# Mutating a minibinder against a cupin domain

Target, a cupin type-2 domain-containing protein from Alphaproteobacteria: MTDHIPQYSWETIPERELRSGVVQKVFRGDDVLIGQTTLHPGMTTAPHSHPYEQIFMILKGRVTLHVGDQSFDCPAGTVVRIPPNVIHWADGPREEDGPALNMDVWTPLRPDYAEHTTYQTDRFSR

Starting binder, 63 residues: GFKTKAALLQRVLEVLMAEARRLGKDIPPEHIYEKFTREEQREILRRAGFSDADIEKFLAVVR

This is the structural model for those sequences.
């Protein structure tokens, strides 16, 4: 018998402000973490690296992504692989372009963001 | 001097993360810049030997 598989919706998943202008929702599997992030004009930037591979996607809007010394113009439909341990950051969208909707996948599971997935109380029905 | 902006930013990140760890803070790297004020960031980087020119290059990115 298949165990009960709960359904979640990005619409109701709790959000949090990571930093000014950057609002994120996260969802975990066993080995991956997925983030849905709204990037607002005027957001702060946060150059960083981490040991996780990241698949960076833009679903709506337009931003500039920096990975190492490369820069990418990232309209909706963008997919970029960010290797582990490479410095990266995004410039916020221009005011005239409005907010952007970003999706990220990190693997392996990043424990620092996984703490915000406690709304996923059980993958089995209780 | 740093050869590239990426090398500068990587070194800045390393120094700020190390300072946070020294203070007992376990902070995701994306959040390190909000844990120190702009003036604290300057002081930490000066103590680590960054030039004022390089510090201002970094601050122009994270504003």
């Amino acid at each position: 018998m298949t165990d009960h598989i709960p359904q979640y919706s990005w619409e109701t998943i709790p959000e949090r402000e990571l930093r000014s202008g950057v609002v994120q929702k996260v969802f975990r599997g066993d080995d991956v973490l997925i983030g849905q992030t709204t990037l607002h004009p005027g957001m702060t930037t946060a150059p960083h690296s981490h040991p996780y591979e990241q698949i960076f996607m833009i679903l709506k809007g337009r931003v500039t992504l920096h990975v190492g010394d490369q820069s990418f113009d990232c309209p909706a439909g963008t997919v970029v692989r960010i290797p582990p341990n490479v410095i990266h950051w995004a410039d916020g969208p221009r005011e005239e372009d409005g907010p952007a909707l970003n999706m990220d996948v990190w693997t392996p599971l990043r424990p620092d963001y996984a703490e915000h997935t406690t709304y996923q109380t059980d993958r089995f029905s209780r | 001097g740093f050869k590239t902006k990426a090398a500068l930013l990587q070194r800045v990140l390393e120094v700020l993360m190390a300072e946070a760890r020294r203070l007992g803070k376990d902070i995701p790297p994306e959040h390190i810049y909000e844990k120190f004020t702009r003036e604290e960031q300057r002081e930490i980087l000066r103590r680590a030997g960054f030039s004022d020119a390089d510090i201002e290059k970094f601050l122009a990115v994270v504003r």

The site is mostly loops, including the target's T45 to S49, G68, D69, I87 and R110, with L18 and W89 on strands and D112 in a helix. All structures and binding changes here are computed predictions, not laboratory measurements. Each variant mutates the working design, the best binder so far, and is compared with it.

## E30P + E34Q

Problem: Binder E30 hydrogen-bonds to target H48 and forms a salt bridge with R110, near like-charged D112. Binder E34 grazes target L18 and R19. What is your call on E30P + E34Q: keep, cut or indifferent?

Solution: Cut; predicted binding worsens. P30 only rests against target H48, and Q34 remains peripheral. Losing the glutamate's polar contacts is the likely cost.

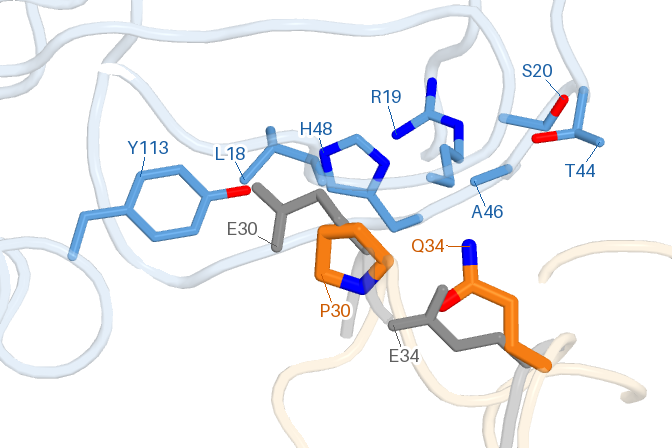
E30P + E34Q near target L18, R19 and H48, with old side chains gray, new ones orange and target residues blue. In every panel, a dashed line is a polar contact in that particular model; the description keeps to bonds found in a majority of the models.

## P28K

Problem: Binder loop residue P28 lies against target D112. Would P28K loosen the modelled grip?

Solution: Yes, the modelled grip loosens. K28 touches the same aspartate without forming a salt bridge, so proline's rigidity may be lost for no return.

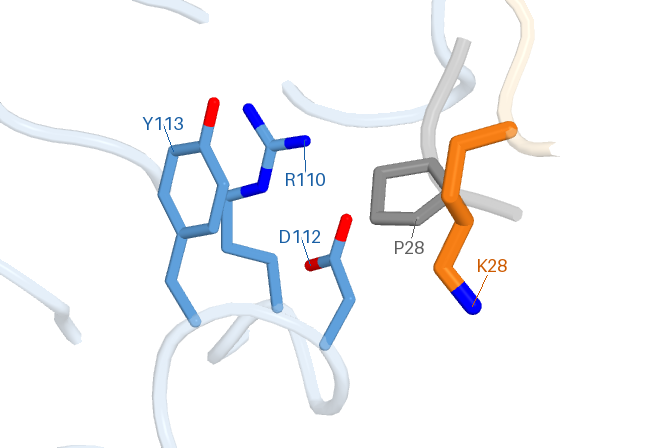
P28K beside target R110, D112 and Y113.

## K5E + L13P

Problem: In the binder's first helix, K5 meets target W89, and L13 meets H48 and S49. Does K5E + L13P lose predicted affinity?

Solution: Yes, predicted affinity falls. Both new residues barely reach the target. Binder T4 loses its hydrogen bond to target D69, although binder Q10 gains one to I87's backbone. Proline probably disturbs the helix, and E5 may repel target D69.

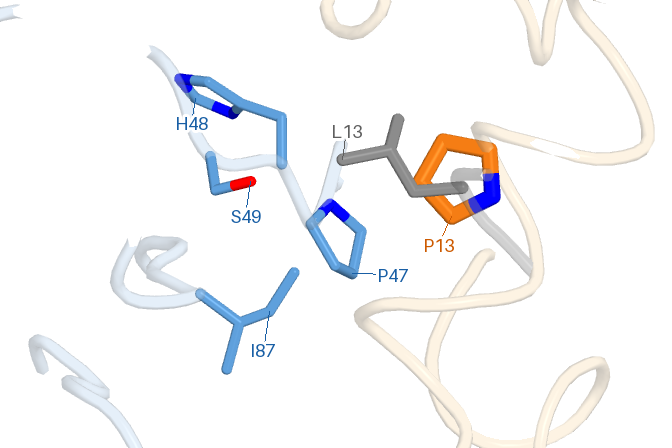
L13P near target P47, H48, S49 and I87.

## V62L

Problem: Binder V62, near the C-terminus, touches target P47. Is V62L likely to make the binder stickier?

Solution: No, predicted binding is about unchanged, so V62 stays. Leucine makes the same contact, suggesting that its extra carbon adds little.

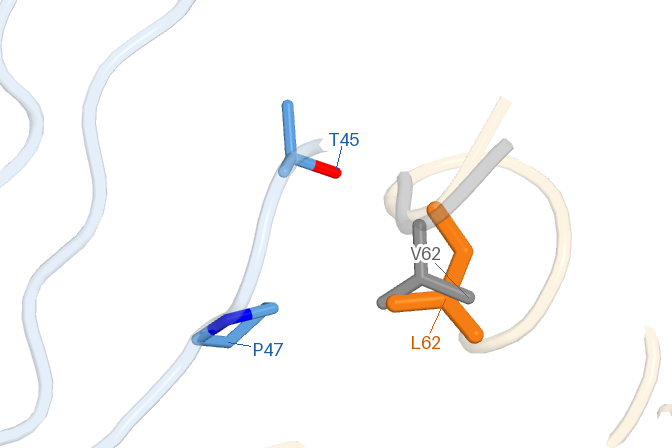
V62L beside target T45 and P47.

## Q10R + L13F

Problem: Binder Q10 hydrogen-bonds to target S49, while binder L13 sits against H48 and S49. Should Q10R + L13F be avoided?

Solution: No, it boosts predicted binding, and both mutations enter the working design. F13 keeps leucine's contacts and adds target I87. R10 trades the hydrogen bond for packing on I87, which binder L9 stops touching. The larger ring plausibly covers this patch better, but neither mutation is tested alone.

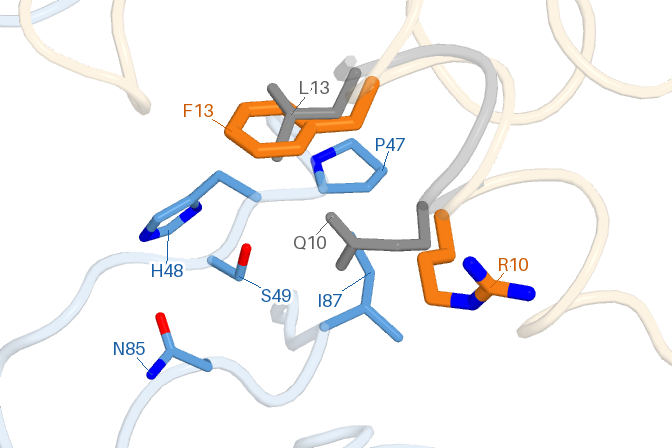
Q10R + L13F near target H48, S49 and I87.

## Y33K

Problem: Binder loop residue Y33 covers target A46 and P47 and hydrogen-bonds to P47's backbone. Is Y33K tolerated without loss of predicted affinity?

Solution: No, predicted affinity falls sharply, and the binder cannot be placed reliably. A flexible, charged lysine probably cannot replace a flat ring on this nonpolar surface.

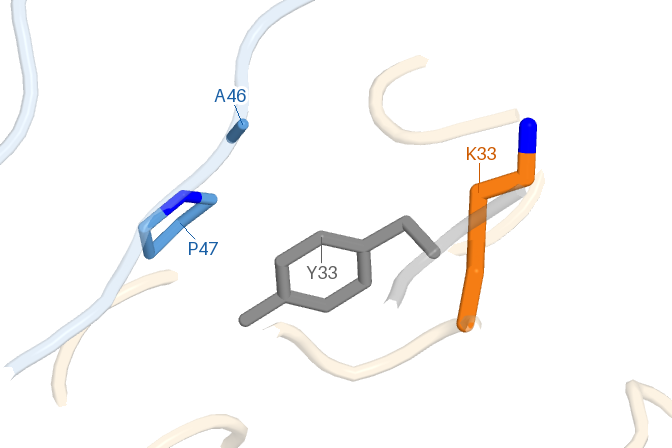
Y33K beside target A46 and P47.

## D26N

Problem: Binder D26 sits in a loop with no consistent target contact. Is D26N one to keep, cut or shrug at?

Solution: Keep; predicted binding improves, and N26 joins the working design. It removes a negative charge but has no consistent partner either, so contacts do not explain the gain.

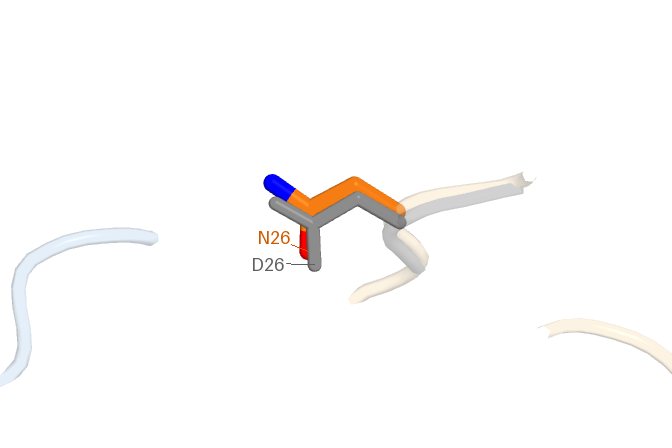
D26N, with no target residue close enough to be drawn.

## A6I + F13E + E30S

Problem: Binder A6 touches target G68 and D69, and binder F13 covers H48, S49 and I87. Binder E30 now hydrogen-bonds to target Y113 as well as H48, and still pairs with R110. Would A6I + F13E + E30S lose grip in the model?

Solution: Yes, the modelled grip loosens greatly. I6 shifts toward target I87 and W89, while binder T4 and K5 lose their contacts. E13 hydrogen-bonds to target S49 but leaves I87, and S30 lacks the salt bridge. The new bonds apparently cannot offset these losses.

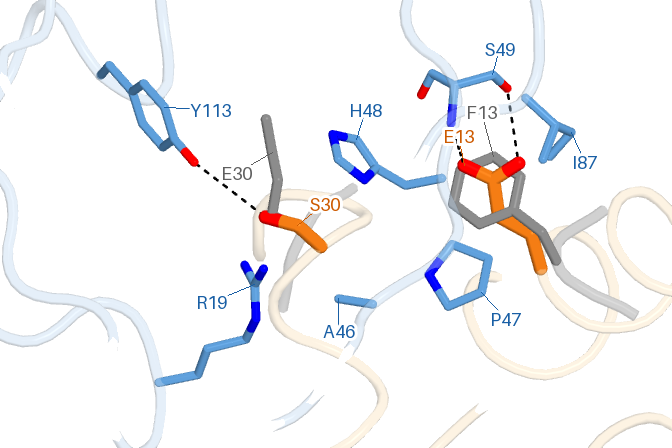
E30S and F13E near target H48, S49, I87 and Y113.

## T4S + P28L

Problem: Binder T4 both hydrogen-bonds to and packs against target D69, and binder P28 touches D112. Is T4S + P28L expected to lose affinity?

Solution: Yes, predicted affinity drops. S4 keeps the bond but not the packing, while L28 adds target Y113. Threonine's missing methyl may matter, though its effect is not isolated.

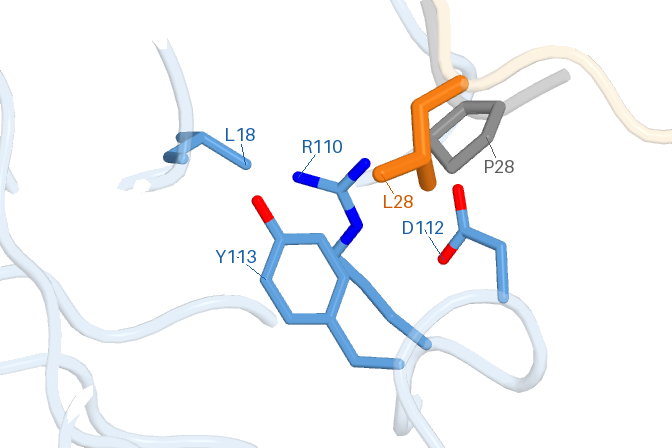
P28L near target R110, D112 and Y113.

## R10H + F13H + Y33K

Problem: Binder R10 and F13 share target I87, and binder Y33 covers A46 and P47. Is R10H + F13H + Y33K likely to be stickier?

Solution: No, it is predicted to be far less sticky. H10 only skims the target, H13 keeps the ring's contacts and hydrogen-bonds to target S49's backbone, and K33 loses P47. Y33K, damaging alone, could account for the drop.

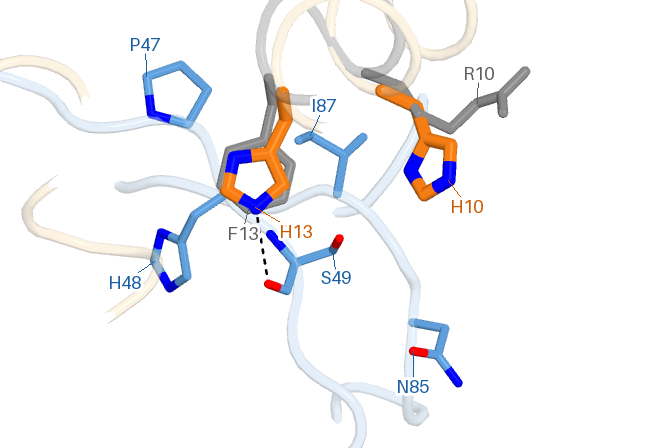
R10H and F13H near target H48, S49 and I87.

## A6Y + E30L + Y33M

Problem: Binder A6 adjoins target G68 and D69, binder E30 pairs with R110, and binder Y33 lies on A46 and P47. Should A6Y + E30L + Y33M be avoided?

Solution: Yes, predicted binding plunges, leaving no dependable pose. Leucine cannot form a salt bridge, methionine lacks tyrosine's ring and hydroxyl, and Y6 may be too bulky. Any could contribute.

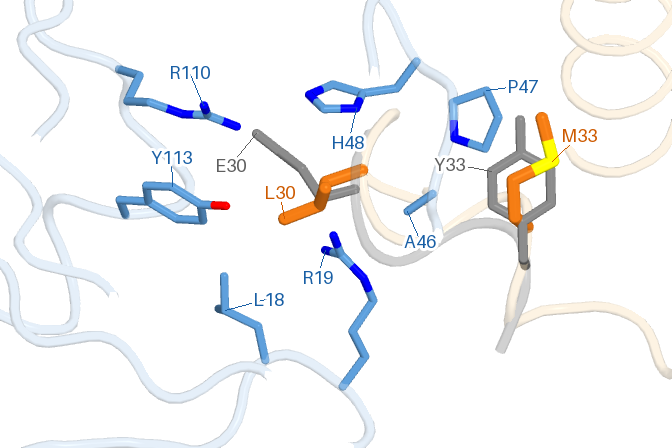
E30L and Y33M near target A46, P47, H48 and R110.

## E14D + P28L

Problem: Binder E14, in the first helix, has no regular target partner, while binder P28 meets target D112. Is E14D + P28L tolerated?

Solution: No, predicted affinity is reduced. L28 again adds target Y113, and D14 makes no lasting contact. The contacts leave the loss unexplained, though aspartate suits helices less well than glutamate.

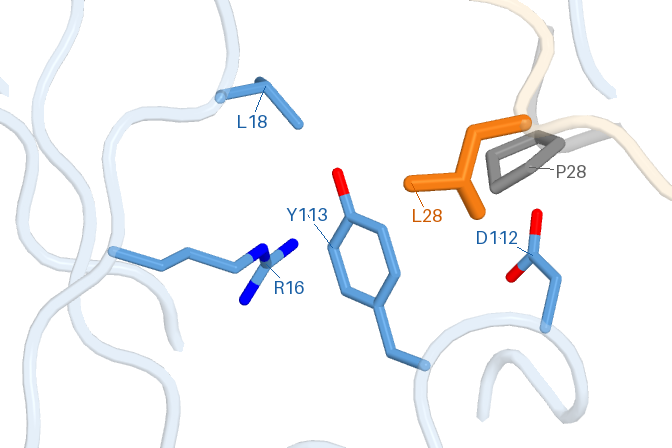
P28L near target L18, D112 and Y113.

## P28L + F50I

Problem: Binder P28 touches target D112, and binder loop residue F50 has no stable target contact. Do you keep, cut or stay indifferent to P28L + F50I?

Solution: Cut; predicted binding weakens. L28 reaches target Y113 and binder E30 gains L18, while I50 stays off the interface. The cause may lie in the binder's own packing, which these contacts cannot show.

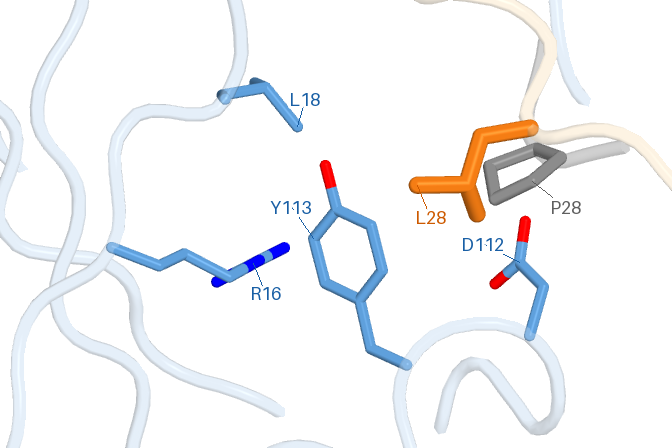
P28L beside target R16, L18, D112 and Y113.

## R10M + E30R + R63K

Problem: Binder R10 leans on target I87, binder E30 pairs with R110, and binder R63 brushes T44. Would R10M + E30R + R63K loosen the modelled grip?

Solution: Yes, the modelled grip weakens drastically, and the pose becomes uncertain. The leading suspect is R30, which replaces attraction to target R110 with a like charge.

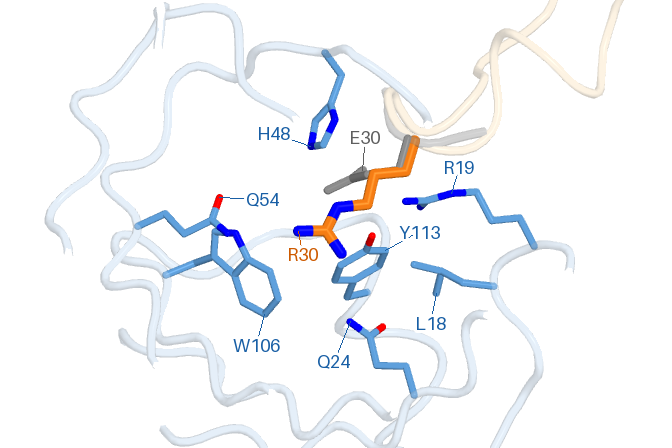
E30R near target L18, R19, H48 and Y113.

## A6I + P29H

Problem: Binder A6 sits against target G68 and D69, and binder loop residue P29 against H48. Does A6I + P29H lose predicted affinity?

Solution: Yes, a great deal, and no trustworthy pose emerges. Isoleucine may crowd the target loop, or histidine may relax a bend that proline holds.

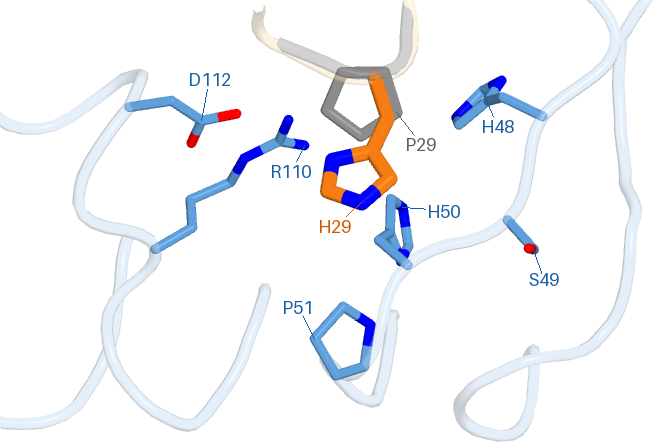
P29H near target H48, S49, H50 and R110.

## L9F + R10F

Problem: In the binder's first helix, L9 contacts target P47 and W89, and R10 contacts I87. Is L9F + R10F likely to make the binder stickier?

Solution: No, it is predicted to be much less sticky, with no reliable placement. Two adjacent rings may overfill the space between helix and target.

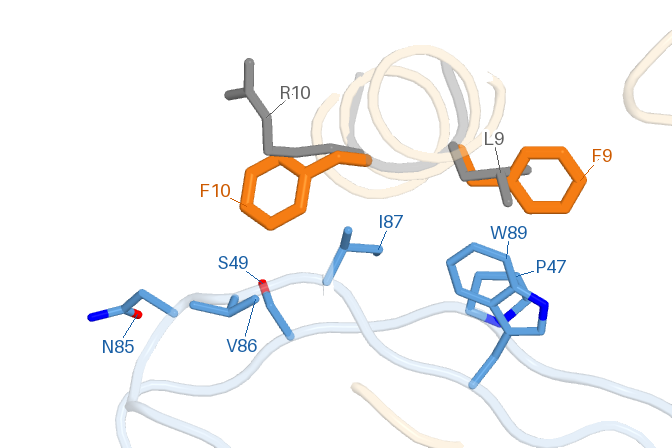
L9F + R10F laid onto the earlier design's pose, near target P47, I87 and W89.

## R10Q + P28L + H31A

Problem: Binder R10 touches target I87, binder P28 touches D112, and binder H31 touches L18. Should R10Q + P28L + H31A be avoided?

Solution: No, predicted binding rises, and all three enter the working design. Q10 regains its hydrogen bond to target S49 while keeping I87, and L28 adds Y113. A31 scarcely reaches target L18, but binder E30 now packs there, losing its H48 hydrogen bond and its closeness to D112. Binder E34 hydrogen-bonds to target S20's backbone. The smaller alanine may let the loop reseat, though no mutation can be credited alone.

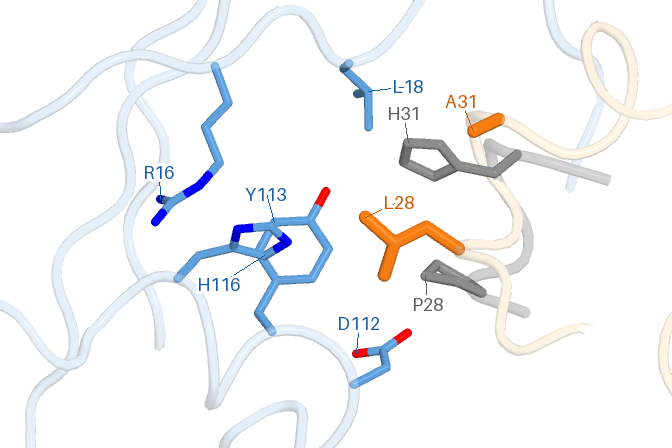
P28L and H31A near target L18, D112 and Y113.

## F13Q

Problem: Binder F13 spans target H48, S49 and I87. Is F13Q tolerated without loss of predicted affinity?

Solution: No, predicted affinity declines. Q13 retains only target H48, and binder L9 replaces Q10 against I87. The ring's broad surface probably suits this patch better than a narrow polar chain.

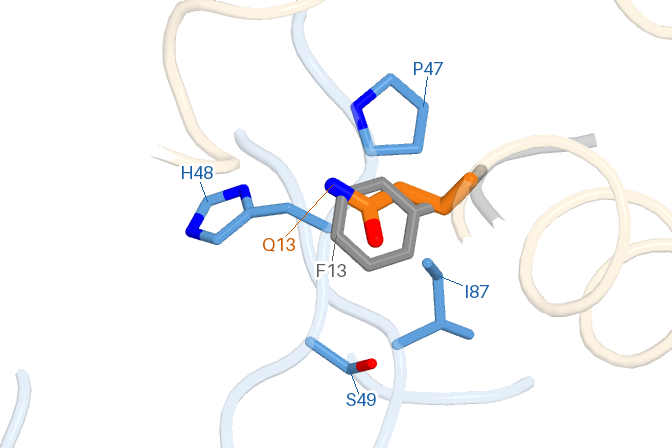
F13Q near target P47, H48, S49 and I87.

## What this target wants

The best design carries L13F, D26N, P28L and H31A, with position 10 back to glutamine. It has a confidently modelled interface and is predicted to bind far better than the start.

Final binder: GFKTKAALLQRVFEVLMAEARRLGKNILPEAIYEKFTREEQREILRRAGFSDADIEKFLAVVR

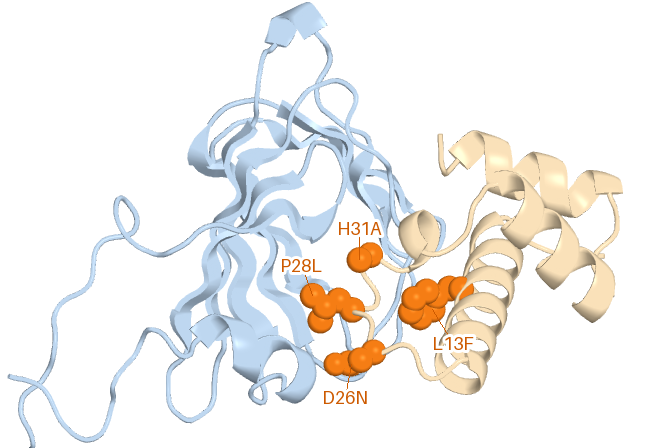
The final complex, with the target pale blue, the binder pale orange and side chains that differ from the start as orange spheres.

The predictions favor two aromatic anchors on the binder, each supported by a single mutation: Y33 on target A46 and P47, and F13 across H48, S49 and I87. Evidence from combined mutations also favors acidic E30 opposite target R110, T4 and small A6 against D69, L9 on P47 and W89, and P29 on H48. Binder Q10 supplies a hydrogen bond to target S49, and either valine or leucine serves at 62.

Binder L28 helps cover target Y113, but its only success comes alongside Q10 and A31. The benefit of N26 remains unexplained.

The predictions disfavor lysine at binder positions 28 and 33 and glutamine at 13. Less certainly, they argue against proline in the first helix, extra bulk at 6 or 9, and removing or reversing the charge at 30.